Reading the interface of a FliK minibinder

The target, from the Burkholderia flagellar hook-length control protein FliK: MNFCRIAFRGSTVALAALFIHAAPLHAQSTPGIPDPAAVGLTPGTGQNGAPTVSACFYNYRTGVVAGFPAQITSWWIVTNQRNNPQCTPPGGLPSPNWQEMTYFHDMPVGSTISACWSFSWPSDWQPIGYSADPSKCGYWPSGQIPGAQPNVVFLKRVR

The starting binder, 66 residues long: SNEEYMKLVEEVKEKLIKIMKKNGVSDEEIEFFMGPGPGGFYLPEILSKLSPEDRKEFLSYLKMVR

A model of the two together, with the target as the first chain:
Amino acid sequence: MNFCRIAFRGSTVALAALFIHAAPLHAQSTPGIPDPAAVGLTPGTGQNGAPTVSACFYNYRTGVVAGFPAQITSWWIVTNQRNNPQCTPPGGLPSPNWQEMTYFHDMPVGSTISACWSFSWPSDWQPIGYSADPSKCGYWPSGQIPGAQPNVVFLKRVR
Amino acid sequence: SNEEYMKLVEEVKEKLIKIMKKNGVSDEEIEFFMGPGPGGFYLPEILSKLSPEDRKEFLSYLKMVR
């Protein structure tokens, strides 16, 4: 979080009325997701200063899957996937039930990102390494042996 | 090595795509499932479209990389 959305008070002029309430809930838009709150997504800021959205897994199934064109959904990459107790129904067991997605479509050439494993990425990105880190990425499908297969990919934008 | 793993992933990907197409999964669903976003959570929907025999084969390939 930053204390600087206050705008033009970047100099030190008359800060008395500068109790800057955060009029916007976040400083960045969420490209391709025009109203994340309406579909249960919490916006944020992540790697390289890029926009993120996060939510319980079930919100993604109703908000992201429902009708987004495939091209727009490939603008976002899962960068965190873990157990969040607030996403566990009463009586439920811990599981990787919470996800963060990061908008990586507009990151400049040369940027790197650490993300959760998937079969494909846009051709502008190349994997430069893998690791196993269940605290960053839960295994998918659930129940895979930790450390036997990578669950994190490191990507570099090459075009 | 990363190169050996990436080669395995590509081989598995081809097998999984073939099975999904055989069972009527659309190209858009396949792209969403395979891509970097949250499409992996679509797995139960995909499995429900597969014949029991193809489901078993699909899962055996998937376990090779996940």

The site includes the target's aromatic residues F57, W117, F119, Y130 and W140, along with a strand running through W76, I77 and V78. The binder faces it with four helices and their connecting loops. Every structure and effect on binding described here comes from computation, with no experiment behind it. Edits are always in the binder, and each mutant is compared with the reference, the best design so far.

What happens with F to M at position 32, L to H at 62 and V to T at 65? The predicted effect is negative. The original side chains cover hydrophobic surface: position 32 meets target V65 and T73, while 62 and 65 share target F119. More polar replacements may suit F119 poorly, but the mutant cannot be placed reliably.

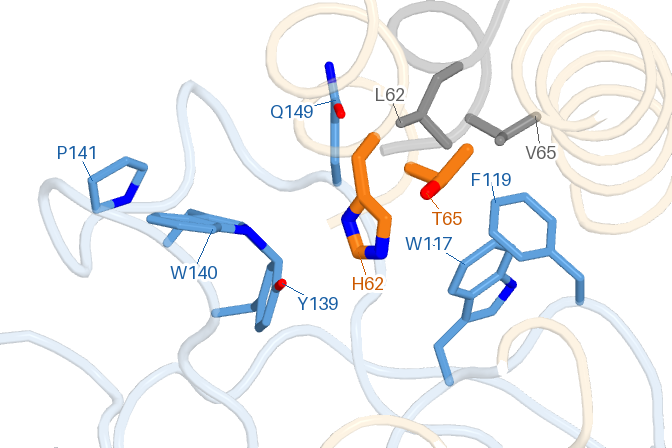
V to T at 65 and L to H at 62 near target W117, F119 and P141, with old side chains gray, new ones orange and target residues blue. These views use one predicted model apiece and draw its polar contacts as dashes; the description keeps to bonds found in a majority of the models.

How do E to G at position 31 and F to L at 33 fare? This mutant is less likely to bind, by the model, and its position is uncertain. Binder E31 has no steady contact, while F33 rests against target W140. Glycine may loosen the second helix, or leucine may cover less of that ring.

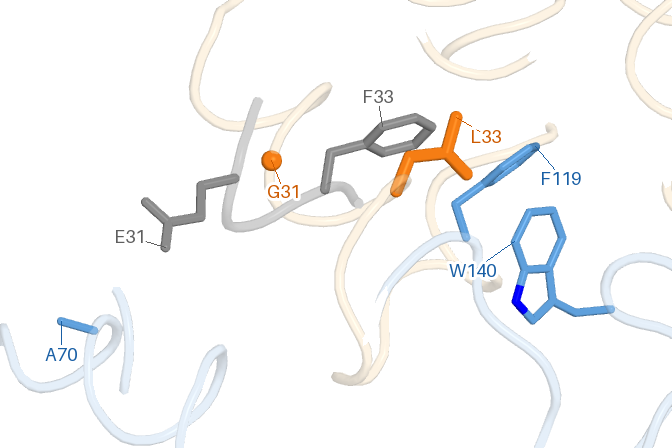
F to L at 33 and E to G at 31, with target A70, F119 and W140.

What about L to D at position 62 with V to F at 65? The result is a predicted loss, with no dependable model of the complex. In the fourth helix, aspartate would bring charge against target F119 and P141, and phenylalanine could crowd target W117.

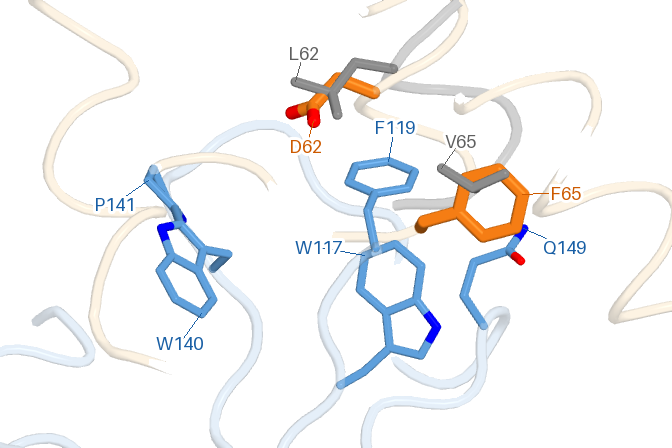
V to F at 65 and L to D at 62, with target W117, F119 and P141.

What follows from P to G at position 36, Y to H at 42 and L to A at 43? These edits are predicted to be damaging, and leave the binding mode unresolved. Binder P36 touches target I77 and F104 and forms a backbone hydrogen bond with target V78, an arrangement that flexible glycine may weaken. Alanine would also shorten position 43's reach toward target W140 and P141. Binder Y42 only grazes the target.

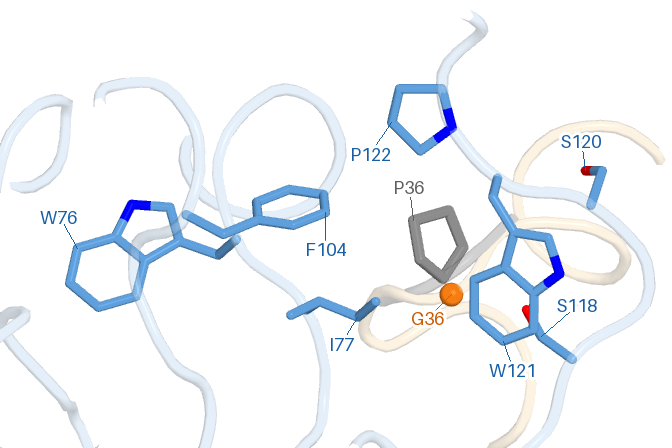
P to G at 36, with target I77, F104 and W121.

How does the binder respond to Y to M at position 5 and F to M at 32? The predicted effect is strongly negative, and no trustworthy placement emerges. Both edits remove aromatic rings. Binder Y5 lies against target W117 and P150 and hydrogen-bonds to W117, a combination methionine is unlikely to reproduce.

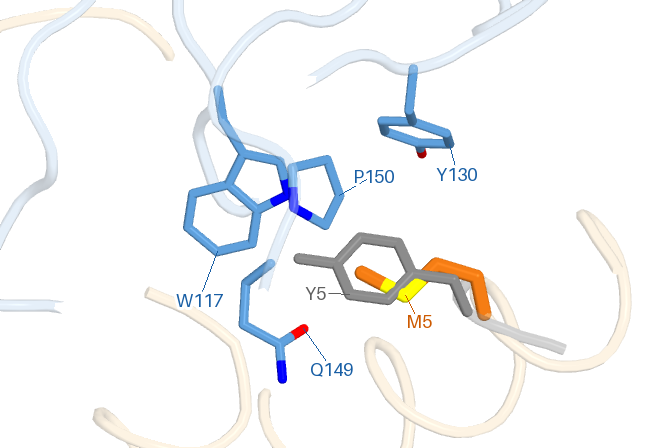
Y to M at 5, laid onto the earlier design's pose, with target W117, Y130 and P150.

What do L to Y at position 16 and F to K at 32 do? They bring a large predicted loss. Tyrosine may be too bulky where leucine meets target F119, and lysine puts charge beside target V65. Without a reliable structure, both explanations are tentative.

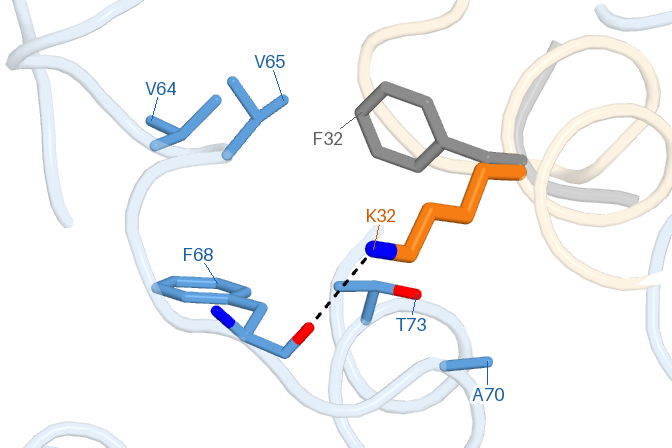
F to K at 32, with target V65, F68 and T73.

What is the effect of M to L at position 64 and R to L at 66? The pair is predicted to be tolerated, with about no change, and the reference stays. Position 64 loses its backbone hydrogen bond to target Q149. Leucine at the terminus still contacts target W117 and W140, suggesting that arginine's charge is dispensable here.

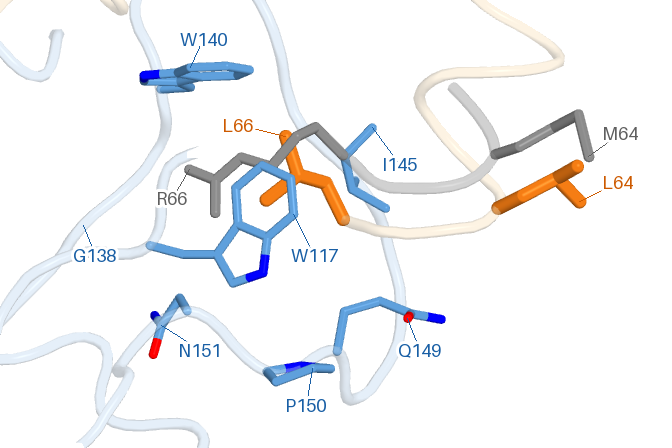
R to L at 66 and M to L at 64, with target W117, W140 and Q149.

What comes of Y to R at position 5 and G to A at 37? Binding is less likely, by the model. Alanine adds contact with target W76, I77 and M101, but arginine leaves target W117 and P150 for Y130. Binder V9 and V12 also lose target F119, so a less well seated first helix may outweigh the loop's new contacts.

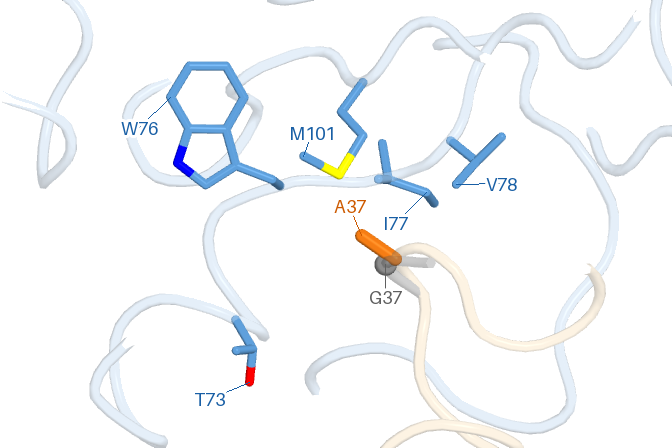
G to A at 37, with target W76, I77 and M101.

How do M to F at position 34 and V to Y at 65 perform? They are predicted to be very damaging, and the model cannot settle on a complex. Both original residues touch target F119, and binder M34 also makes backbone hydrogen bonds with target F119 and S120. Larger rings may disturb that close fit.

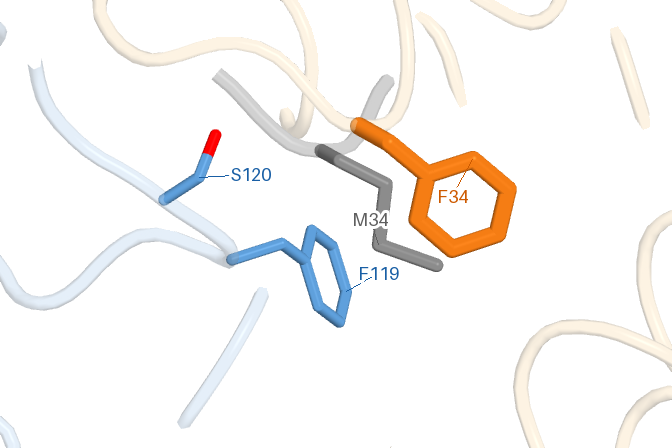
M to F at 34, with target F119 and S120.

What happens with M to Q at position 6 and G to R at 40? The predicted effect is positive, and this mutant becomes the reference. Glutamine trades nonpolar contact with target P127 and Y130 for a hydrogen bond to Y130. Where glycine only skims target W140, arginine lies along it and hydrogen-bonds to the backbone of target C116 and W117. Either edit could offset the accompanying loss of binder M64's bond to target Q149.

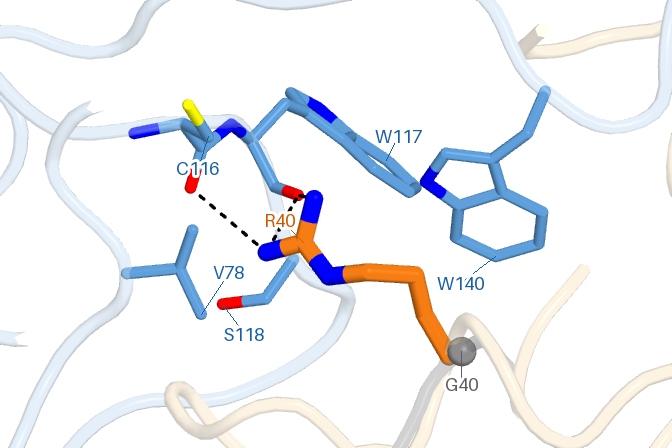
G to R at 40, with target C116, W117 and W140.

What about N to D at position 2, V to A at 9 and F to Y at 41? Together they give a predicted gain and are carried forward. Positions 2 and 9 keep their respective contacts with target Y130 and W117. Tyrosine retains the ring's partners, target F57, Q81 and Q99, while adding contact with V78 and a hydrogen bond to Q81. That is a plausible source of the gain, although binder Y5 loses its bond to target W117.

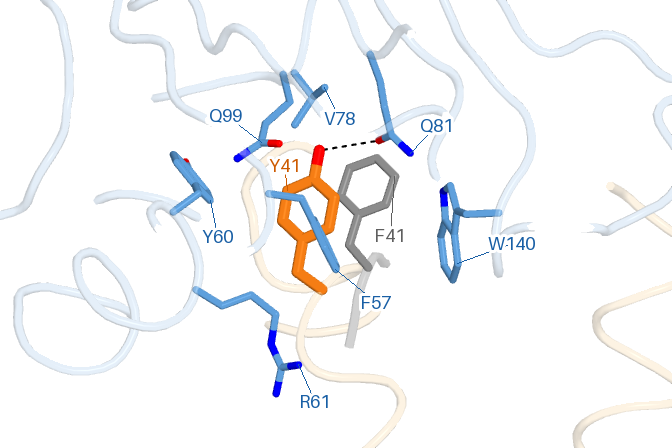
F to Y at 41, with target F57, V78, Q81 and Q99.

What follows from L to F at position 8, K to V at 13 and G to Y at 35? The mutant is much less likely to bind, by the model, and has no reliable placement. Valine may fall short of target F119, which lysine reaches, and tyrosine may not fit where glycine passes target S118 and S120. Binder L8 has no steady target contact to lose.

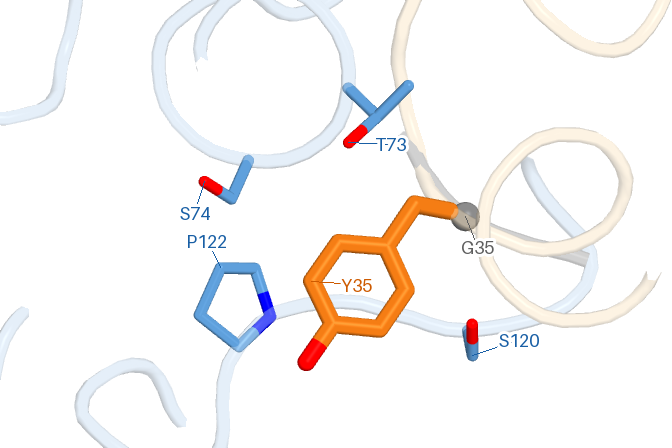
G to Y at 35, with target T73, S120 and P122.

How do F to N at position 32 and Y to R at 41 fare? The predicted loss is large. Asparagine hydrogen-bonds to target T73, but arginine only brushes target F57 and gives up tyrosine's other partners. The binder shifts, and its P36 and L43 lose target F104 and P141, respectively. A new polar bond seems a poor exchange for the two rings.

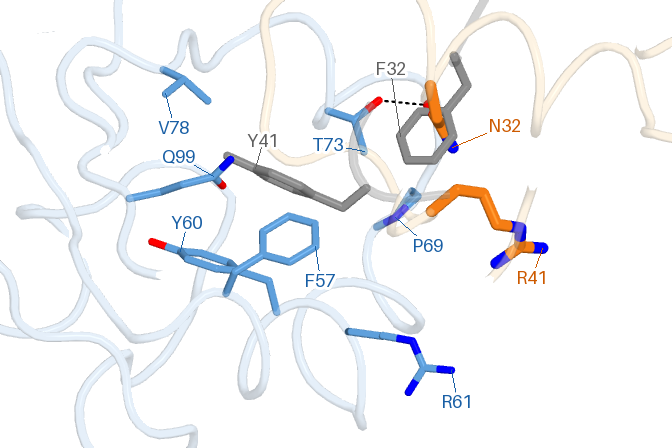
Y to R at 41 and F to N at 32, with target F57, T73 and V78.

What do P to E at position 44 and E to Q at 45 do? They are predicted to be advantageous and join the reference. Neither new residue contacts the target steadily, and a salt bridge to target R61 disappears, so their own contacts do not explain the result. The third helix may settle differently: binder Y41 and L62 gain target W140 and binder R40 gains target S118, though other contacts fade, including Y41's hydrogen bond.

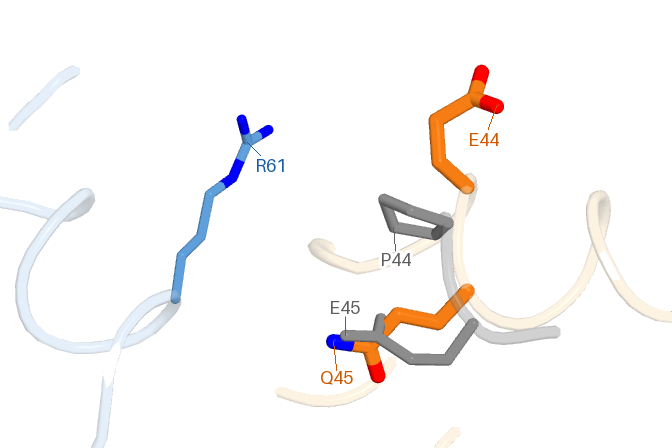
E to Q at 45 and P to E at 44, with target R61.

What is the effect of E to Q at position 10 and Y to L at 41? It is predicted to be negative. Position 10 has no steady contact either way. Leucine touches target F57 and Q99 but loses V78, Q81 and W140, and binder F33 and R40 also part from target W140. Leucine is probably too small to span this patch.

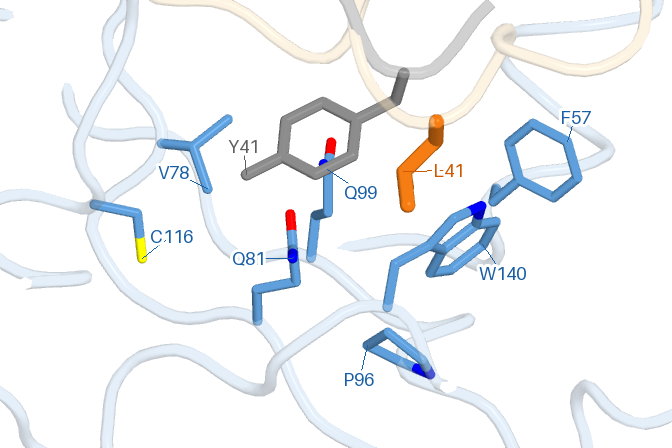
Y to L at 41, with target F57, V78, Q81, Q99 and W140.

What comes of V to F at position 12 and Y to W at 41? The outcome is a steep predicted loss. Tryptophan keeps tyrosine's partners and adds a hydrogen bond to the backbone of target Y139. However, position 12 loses target F119, and binder F33, L62 and R66 each shed contact. Extra bulk at either position may upset the wider fit.

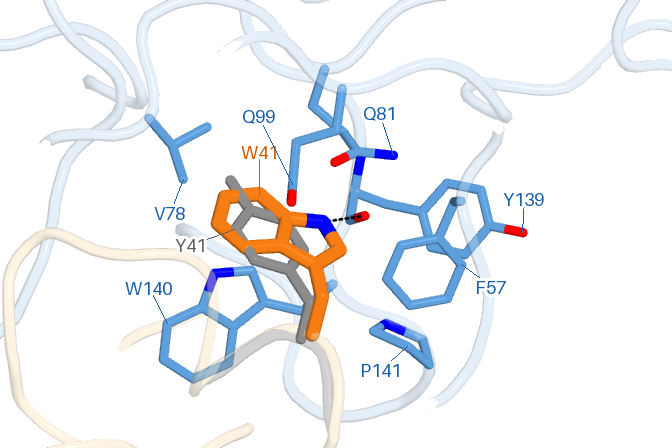
Y to W at 41, with target F57, Y139 and W140.

How does the binder respond to Q to Y at position 6 and M to G at 34? Binding is far less likely, by the model, and the arrangement is uncertain. Tyrosine replaces the amide that bonds to target Y130. Glycine removes a side chain from target F119 and may loosen the backbone pairing there.

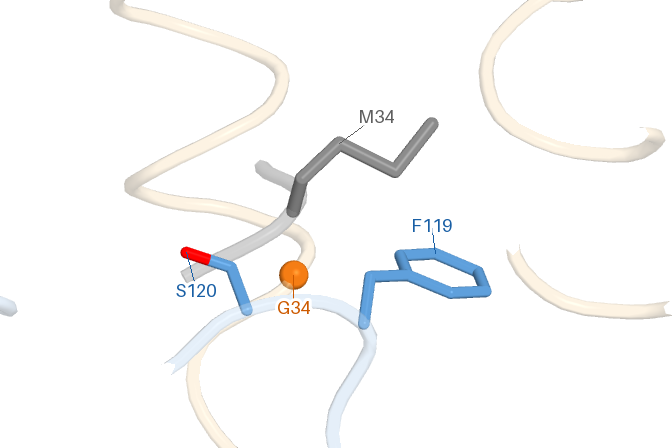
M to G at 34, with target F119 and S120.

What happens with F to L at position 32 and V to A at 65? The predicted effect is strongly negative. Leucine scarcely reaches target T73, alanine loses target F119, and the binder shifts, breaking its K13 hydrogen bond to target S120. New contacts appear elsewhere, but staying hydrophobic seems insufficient when both side chains shrink.

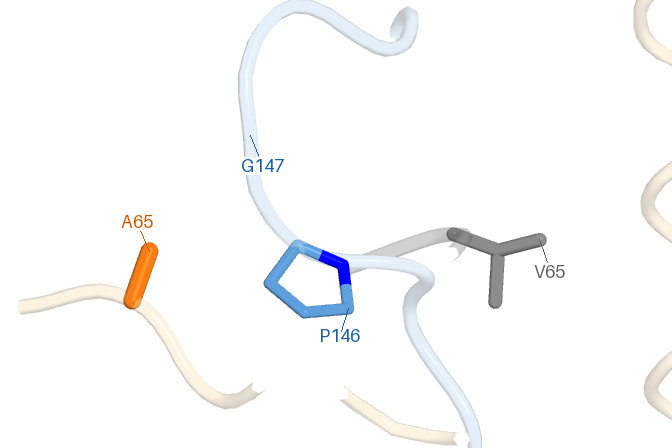
V to A at 65, with the old binder laid onto the new pose beside target P146 and G147.

The best design carries D2, Q6, A9, R40, Y41, E44 and Q45. It is far more likely to bind than the start, by the model, and its interface is confidently predicted. Its sequence: SDEEYQKLAEEVKEKLIKIMKKNGVSDEEIEFFMGPGPGRYYLEQILSKLSPEDRKEFLSYLKMVR

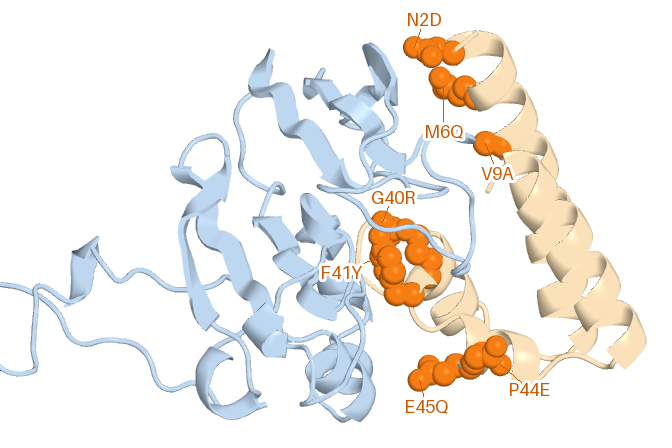
The whole final complex, with the target pale blue, the binder pale orange and side chains that differ from the start as orange spheres.

Because every mutant combines edits, no single edit's contribution is established. Overall, the predictions favor a snug cover for target F119, supplied by binder V12, K13, L16, F33, M34, L62 and V65, with backbone pairing at M34 and P36. They favor aromatic rings at binder positions 5, 32 and 33, a hydrogen-bonding glutamine at 6, and arginine at 40 to reach the target backbone beside W140. Position 41 appears to suit a single aromatic ring, with tyrosine in the best design. Binder positions 64 and 66 tolerate leucine, and the salt bridge from 45 appears unnecessary. The predictions argue against charge or markedly altered size among the hydrophobic residues around target F119, replacing the ring at binder position 32, and putting glycine at 34 or 36.